User: The target is the ATP-dependent Clp protease adaptor ClpS from Bacteroidota.

Target sequence: MDSNYTSRPQKISSEDTDNQRQASLVLHNDDTNTFDYVMETLVEVCNHSLTQAEQCATITHYKGKCEVRSGPYYEMKELRYQLISRGLKASVDH

Starting minibinder: MTREEFEELAAKEFGKDSPEYREFLKFMDSGKYSDLDPDSPAGKQFNKFFAENREEIREAMEKSQ

Modelled complex:
């Protein structure tokens, strides 16, 4: 069997499993960013509508945190990086 | 405005005994965007509530800063 197509790696490792696990991207409240800035950032990074961003920013204000997206762990990590680079406080929970 | 005042504003809009207000409180308490379907009856009322009170909510958030 000459197809070393198992060369498309179909490996299962603990790291790959963790990266594909369902995860939550969580925005945390902070006192330095304006409400409008948080909303705009959620639209840009998380693909929220303005209404969804408004709701999430409001919940974050009153509850201290809000899950703003969910999906594969690796994707949530990338979005977290983008939120942090824009000055927001975010974590990934899985 | 305080969280309690915000929730009372929603109670006035939804009816405090309504299933939609109960879903609003669960969303406020869980803090999970994915728990609310925007096309559901509760989600539609959420959107209406925010749209009708947008300026008051925005002012409240700025004063809390």
């Amino acid at each position: 069997m000459d197809s070393n197509y198992t060369s498309r790696p179909q490996k299962i490792s603990s790291e790959d499993t963790d990266n594909q696990r369902q995860a939550s991207l969580v925005l945390h409240n902070d006192d330095t960013n304006t409400f409008d800035y948080v909303m705009e950032t959620l639209v840009e990074v998380c693909n929220h509508s303005l209404t969804q961003a408004e709701q999430c920013a409001t919940i974050t204000h009153y509850k201290g945190k809000c899950e703003v997206r969910s999906g594969p762990y690796y994707e949530m990590k990338e979005l977290r990086y983008q939120l942090i680079s824009r000055g927001l406080k975010a974590s990934v929970d899985h | 405005m305080t969280r309690e005042e915000f929730e009372e504003l929603a109670a006035k809009e939804f009816g405090k005994d309504s299933p939609e207000y109960r879903e609003f409180l669960k969303f406020m308490d869980s803090g999970k965007y994915s728990d609310l379907d925007p096309d559901s009856p509760a989600g539609k009322q959420f959107n209406k509530f925010f749209a009708e009170n947008r300026e008051e909510i925005r002012e409240a958030m700025e004063k809390s800063q």

Advisor: Every structure and binding outcome here is a computer prediction, not a measurement.

User: What does I57P do in the binder's third helix?

Advisor: It ranks about the same, so the starting design remains the running best. Ile57 only grazes the target's Thr58, whereas Pro57 lies against the target's Asp31 and Phe35 in a shifted pose. The binder picks up contacts elsewhere but loses others, including the salt bridge from its Arg58 to the target's Asp36. The gains and losses may simply cancel.

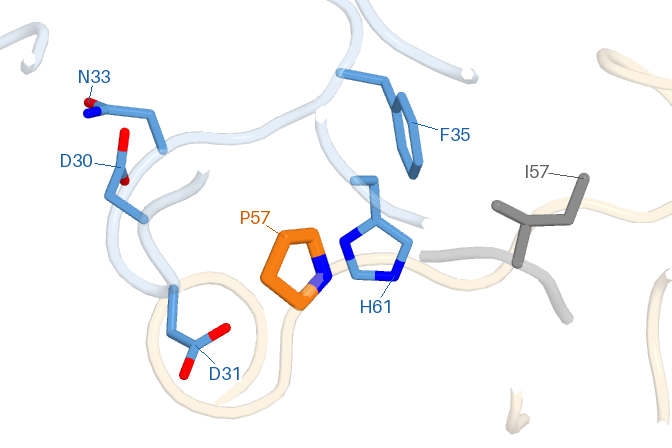
I57P near the target's Asp31 and Phe35, with the old binder laid onto the new pose, the old side chain gray, the new one orange and target residues blue. Only one of the repeated predictions is pictured each time, with dashes for its possible hydrogen bonds; the text goes by what most predictions agree on, which may be fewer bonds.

User: What about F50D, in the same helix?

Advisor: This variant ranks worse and is dropped. The binder's Phe50 rests against the target's Glu54, Gln55 and Thr58, and with aspartate there, no reliable binding pose emerges. Replacing a broad nonpolar ring with a small negative group beside a glutamate probably sacrifices packing and adds repulsion.

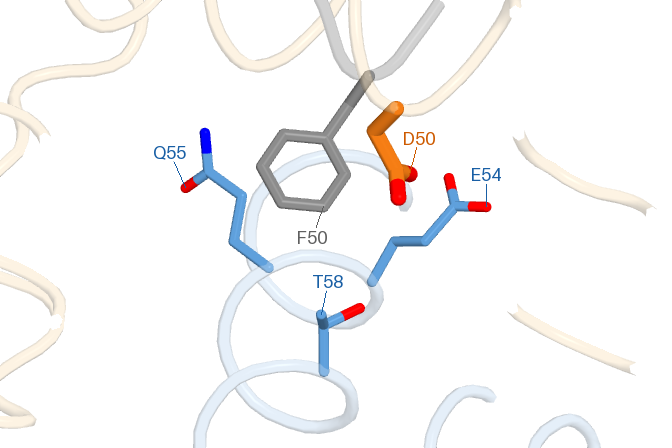
F50D with the target's Glu54, Gln55 and Thr58.

User: And Q65H, at the binder's C-terminus?

Advisor: The ranking is essentially unchanged, and the mutation is not kept. Gln65 just brushes the target's Asn33, and histidine finds no lasting partner. This end of the chain seems to contribute little with either residue.

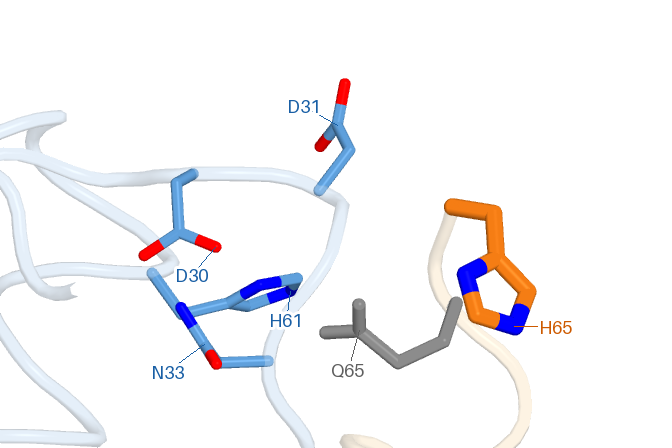
Q65H near the target's Asp30, Asp31, Asn33 and His61.

User: How does S64T fare, next door in the tail?

Advisor: It ranks level with the running best, which stays as it is. Threonine's extra methyl group turns a glancing contact with the target's His61 into closer packing, while the binder's Met61 loses touch with the target's Thr58. The exchange brings no apparent benefit.

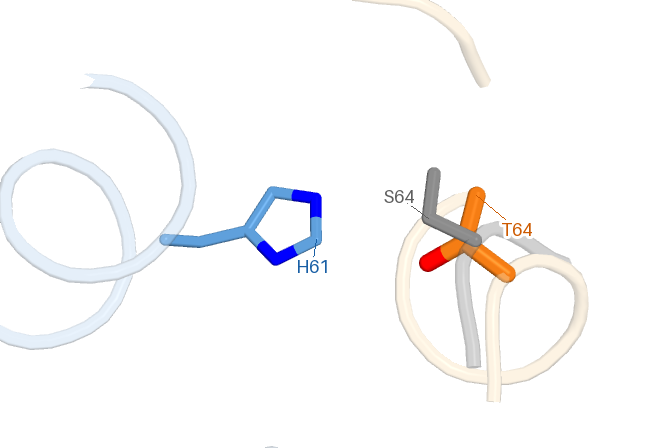
S64T beside the target's His61.

User: What happens with F6W, in the first helix?

Advisor: It ranks far worse and is set aside. The binder's Phe6 sits against the target's Thr58 and Tyr62, but the tryptophan variant cannot be placed on the target with confidence. Both residues are aromatic, so a plausible explanation is that the larger ring does not fit the space.

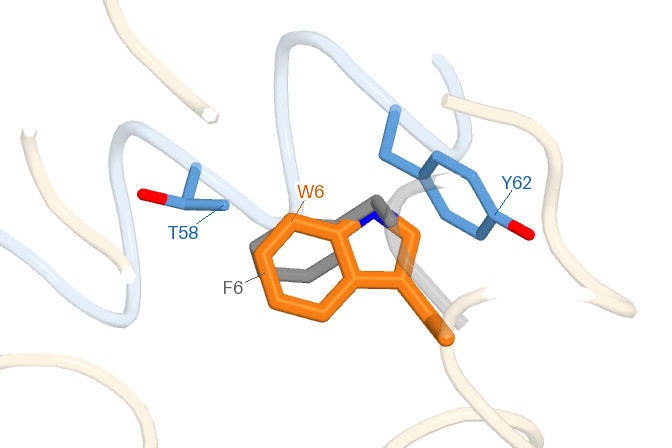
F6W with the target's Thr58 and Tyr62.

User: What does S64D do in the tail?

Advisor: This one ranks better and becomes the running best. Where the binder's serine hardly reaches the target's His61, aspartate both presses against it and forms a hydrogen bond. A carboxylate is a good acceptor for a histidine NH. Since threonine adds packing without improving the ranking, the hydrogen bond is the likelier source of the gain.

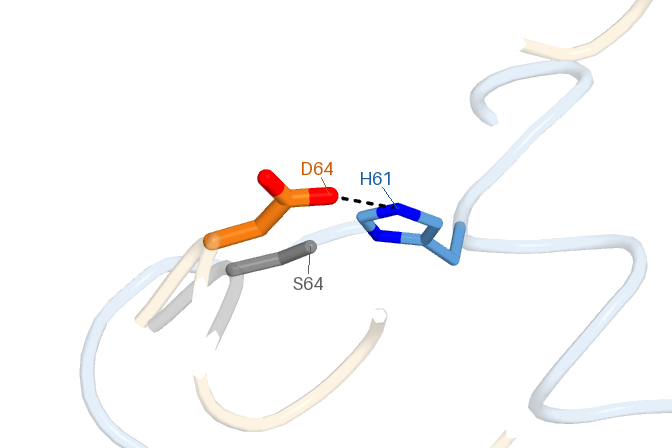
S64D beside the target's His61.

User: With Asp64 in place, what about D29F in the second helix?

Advisor: The variant ranks better, so Phe29 is carried forward too. The binder's Asp29 makes a backbone hydrogen bond to the target's Lys63, while phenylalanine instead settles against the target's Tyr62, a natural partner for another ring.

Nearby, the binder's Gly31 switches its hydrogen bond from the target's Glu67 to Lys63. The binder's Tyr33 trades the target's Gln52 for Cys66, and the binder's Phe46 reaches the target's Gln55. The benefit may come from this rearrangement as well as the new ring.

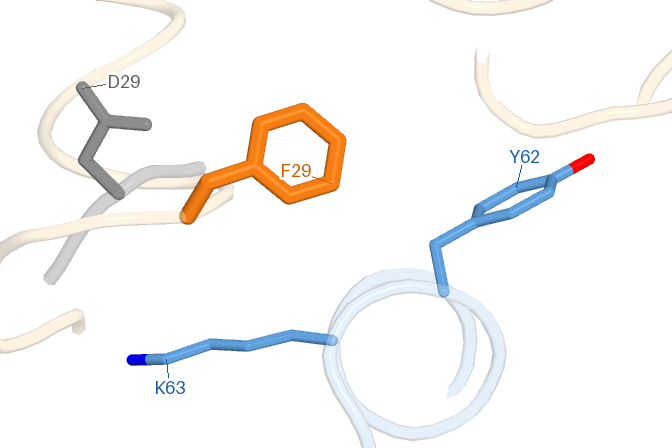
D29F with the target's Tyr62 and Lys63.

User: And M28F, right beside it?

Advisor: It ranks far better and joins Asp64 and Phe29 in the running best. In the preceding design, the binder's Met28 touches the target's Ile59, whereas Phe28 spans Thr58, Ile59 and Tyr62. A flat, rigid ring likely covers this largely nonpolar face of the target's helix more fully than a flexible methionine.

The binder's Phe29 also takes over the backbone hydrogen bond to the target's Lys63, its Gly31 pairs with the target's Glu67 again, and its Tyr33 returns to the target's Gln52.

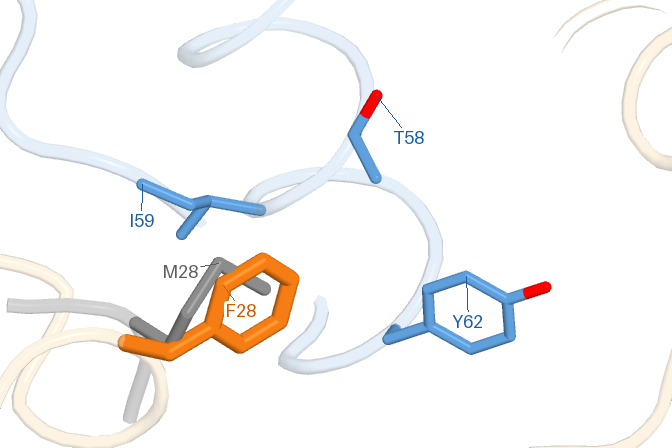
M28F with the target's Thr58, Ile59 and Tyr62.

User: How does Y33L do, in the loop after the second helix?

Advisor: Leucine ranks far worse, so tyrosine stays. The binder's Tyr33 nestles among the target's Gln52, Gln55, Cys56, Ile59 and Cys66, hydrogen bonds to Gln55, and pairs its backbone with that of Glu67. Leucine retains only the Cys56 contact and the backbone pairing. It has neither tyrosine's reach nor its hydroxyl, which probably explains the drop. The binder's Phe28 and Phe29 also lose the target's Thr58 and Tyr62, respectively.

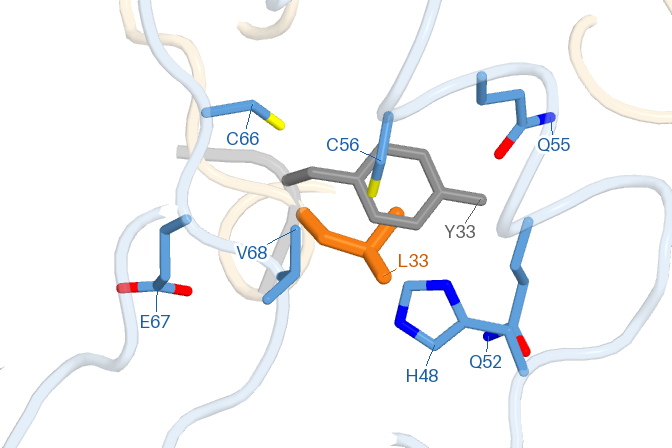
Y33L with the target's Gln52, Gln55, Cys56, Cys66 and Glu67.

User: What about M1V, at the binder's N-terminus?

Advisor: That ranks worse and is not adopted. Met1 forms a backbone hydrogen bond to the target's Tyr62, while Val1 only skims that residue. Valine has the same backbone groups, so the effect is presumably indirect, perhaps because its branched side chain changes how the terminus lies.

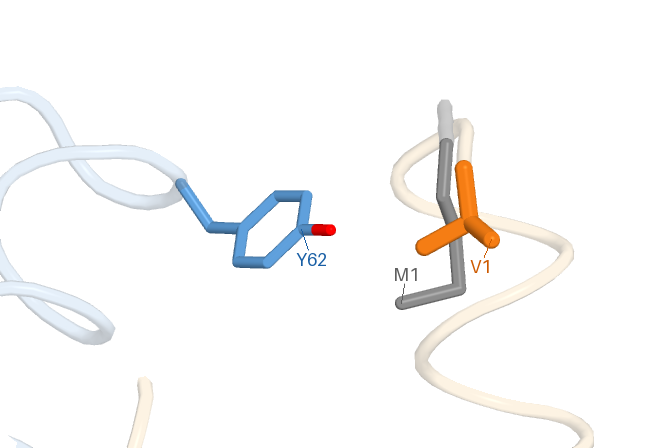
M1V beside the target's Tyr62.

User: What comes of R3A, in the first helix?

Advisor: The design ranks far worse, and Arg3 is retained. The binder's arginine has only a faint contact with the target's Tyr62, and alanine actually sits more snugly against it, so the local contacts do not explain the result.

Elsewhere, the binder's Phe28 leaves the target's Thr58, and Phe29 loses both the target's Tyr62 and the hydrogen bond to Lys63. The binder's Asp35 also approaches the target's similarly charged Glu67. Arg3 may help maintain the arrangement that presents those rings.

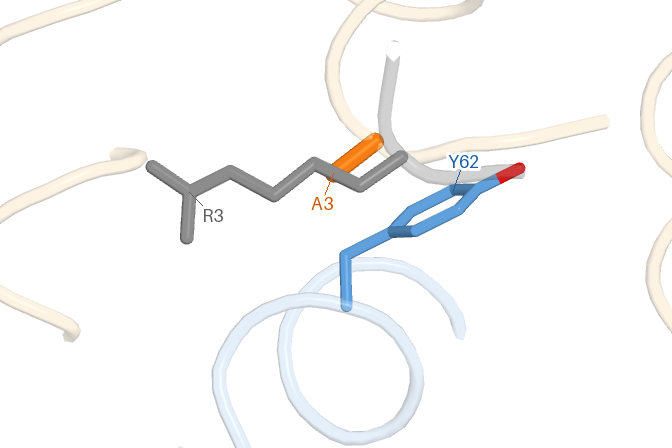
R3A beside the target's Tyr62.

User: How does F50L compare, in the third helix?

Advisor: It ranks worse than the running best, which keeps Phe50. Leucine touches the same target residues, Glu54, Gln55 and Thr58. However, the binder's Phe28 comes away from the target's Thr58 and Tyr62, its Phe29 also leaves Tyr62, and its positive Arg3 nears the target's positive Lys63. The ring at position 50 may therefore help seat the rest of the interface.

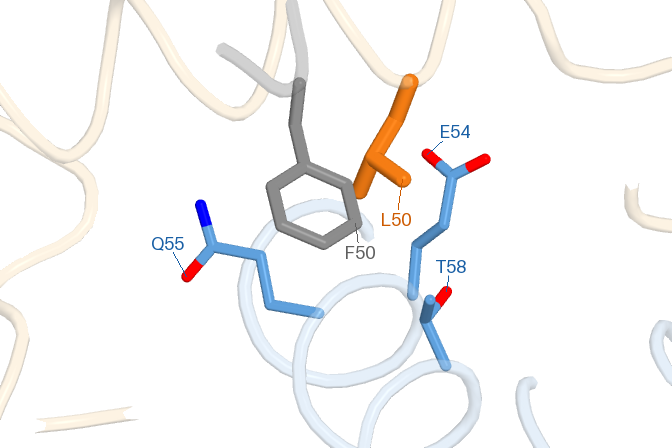
F50L with the target's Glu54, Gln55 and Thr58.

User: And Y33M, in the loop?

Advisor: Methionine ranks far worse and is discarded. It touches the target's Gln52, Cys56 and Glu67 and preserves the backbone pairing, but gives up tyrosine's contacts with Gln55, Ile59 and Cys66, including the hydrogen bond to Gln55. The binder's Phe28 and Phe29 again lose some packing. A long, flexible chain seems a poor substitute for the ring and its hydroxyl.

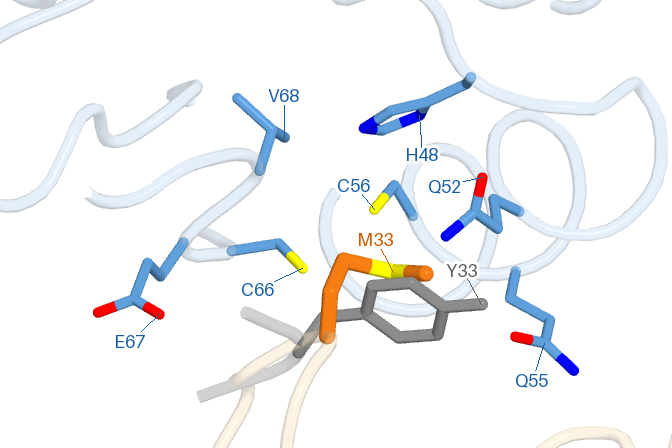
Y33M with the target's Gln52, Gln55, Cys56, Cys66 and Glu67.

User: What does F28N do in the second helix?

Advisor: It ranks far worse, leaving the running best unchanged. The binder's Phe28 covers the target's Thr58, Ile59 and Tyr62, and with asparagine the predicted complex has no dependable arrangement. A small polar amide is probably ill suited to this patch, consistent with phenylalanine ranking well above methionine here.

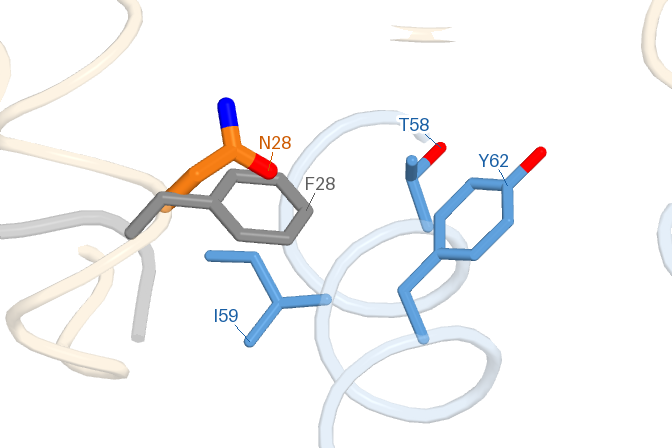
F28N with the target's Thr58, Ile59 and Tyr62.

User: What about F50W?

Advisor: With tryptophan the binder ranks far worse, so Phe50 stays. No trustworthy pose is predicted, and the new ring's contacts cannot be compared with phenylalanine's fit against the target's Glu54, Gln55 and Thr58. Excess bulk is a reasonable guess. Taken with aspartate and leucine, this suggests a site that is selective for both shape and chemistry.

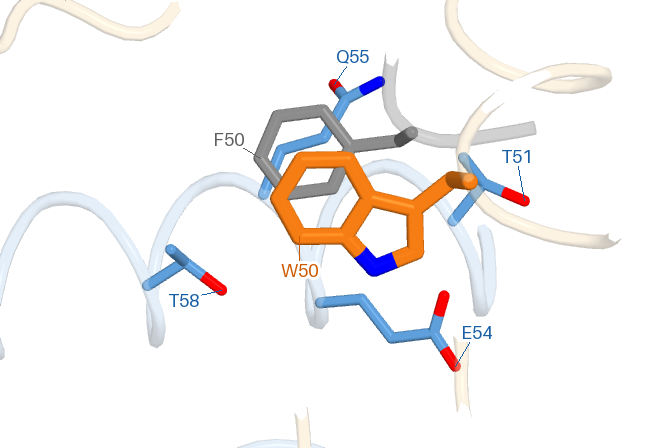
F50W with the target's Thr51, Glu54, Gln55 and Thr58.

User: How does Y33I fare?

Advisor: This variant ranks far worse and is not kept. The binder's Ile33 contacts the target's Gln52, Cys56, Glu67 and Val68, but misses Gln55, Ile59 and Cys66, and the binder's Ser34 loses its backbone pairing with Glu67. Leucine, methionine and isoleucine all keep position 33's own backbone pairing, so that alone appears insufficient. Each removes both ring and hydroxyl, leaving their separate contributions unresolved.

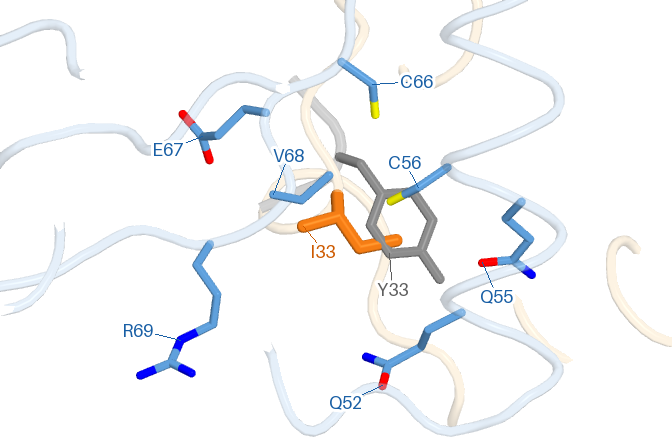
Y33I with the target's Gln52, Gln55, Cys56, Cys66, Glu67 and Val68.

User: And R54K, in the third helix?

Advisor: It ranks far worse, and arginine stays. The binder's Arg54 lies along the target's Glu54 and forms a salt bridge with it, while lysine makes no persistent contact with the target. The pose shifts, and the binder's Phe28 and Phe29 lose contacts. Positive charge alone is apparently not enough, perhaps because arginine's longer reach and flat guanidinium group engage the carboxylate better.

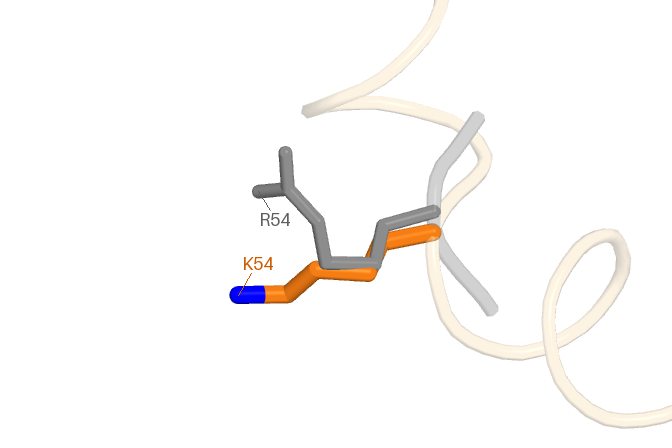
R54K with the old binder laid onto the new pose and no target residue near enough to be drawn.

User: Which design comes out on top?

Advisor: The one carrying M28F+D29F+S64D, which ranks far better than the start and has a confidently predicted interface.

Final sequence: MTREEFEELAAKEFGKDSPEYREFLKFFFSGKYSDLDPDSPAGKQFNKFFAENREEIREAMEKDQ

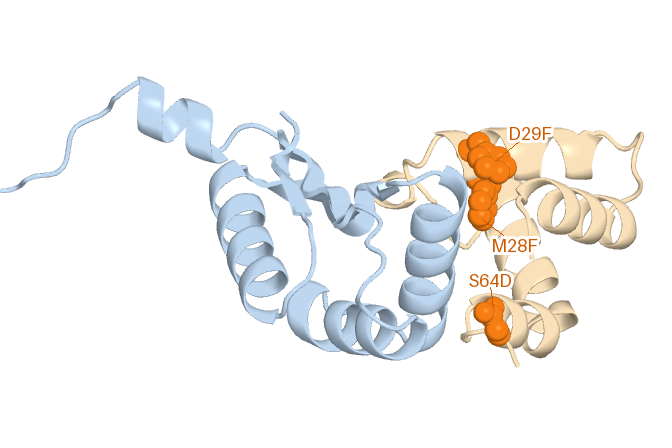
The whole final complex, with the target pale blue, the binder pale orange and side chains that differ from the start as orange spheres.

User: So what does this target want from a binder?

Advisor: The predictions favor aromatic packing along the target's helix from Gln52 to Tyr62. On the binder, that means phenylalanine at positions 6, 28, 29 and 50, with Phe28 covering the target's Thr58, Ile59 and Tyr62. They also favor tyrosine at binder position 33, reaching the target's Cys56, Ile59 and Cys66 and hydrogen bonding to Gln55, in a loop whose backbone pairs with the target's strand at Glu67.

Around these rings, the predictions favor the binder's Arg54 opposite the target's Glu54, and keeping the binder's Met1 and Arg3. The binder's Arg58 forms a salt bridge with the target's Asp36, though no variant tests it directly. Aspartate at binder position 64 ranks better when introduced, although its bond to the target's His61 is not a steady feature of the final complex.

The binder substitutions the predictions disfavor are tryptophan at 6 or 50, small polar residues at 28 or 50, aliphatic replacements at 33 or 50, and lysine at 54. Even a similar side chain can lower predicted binding, often while unseating Phe28 and Phe29 elsewhere in the interface.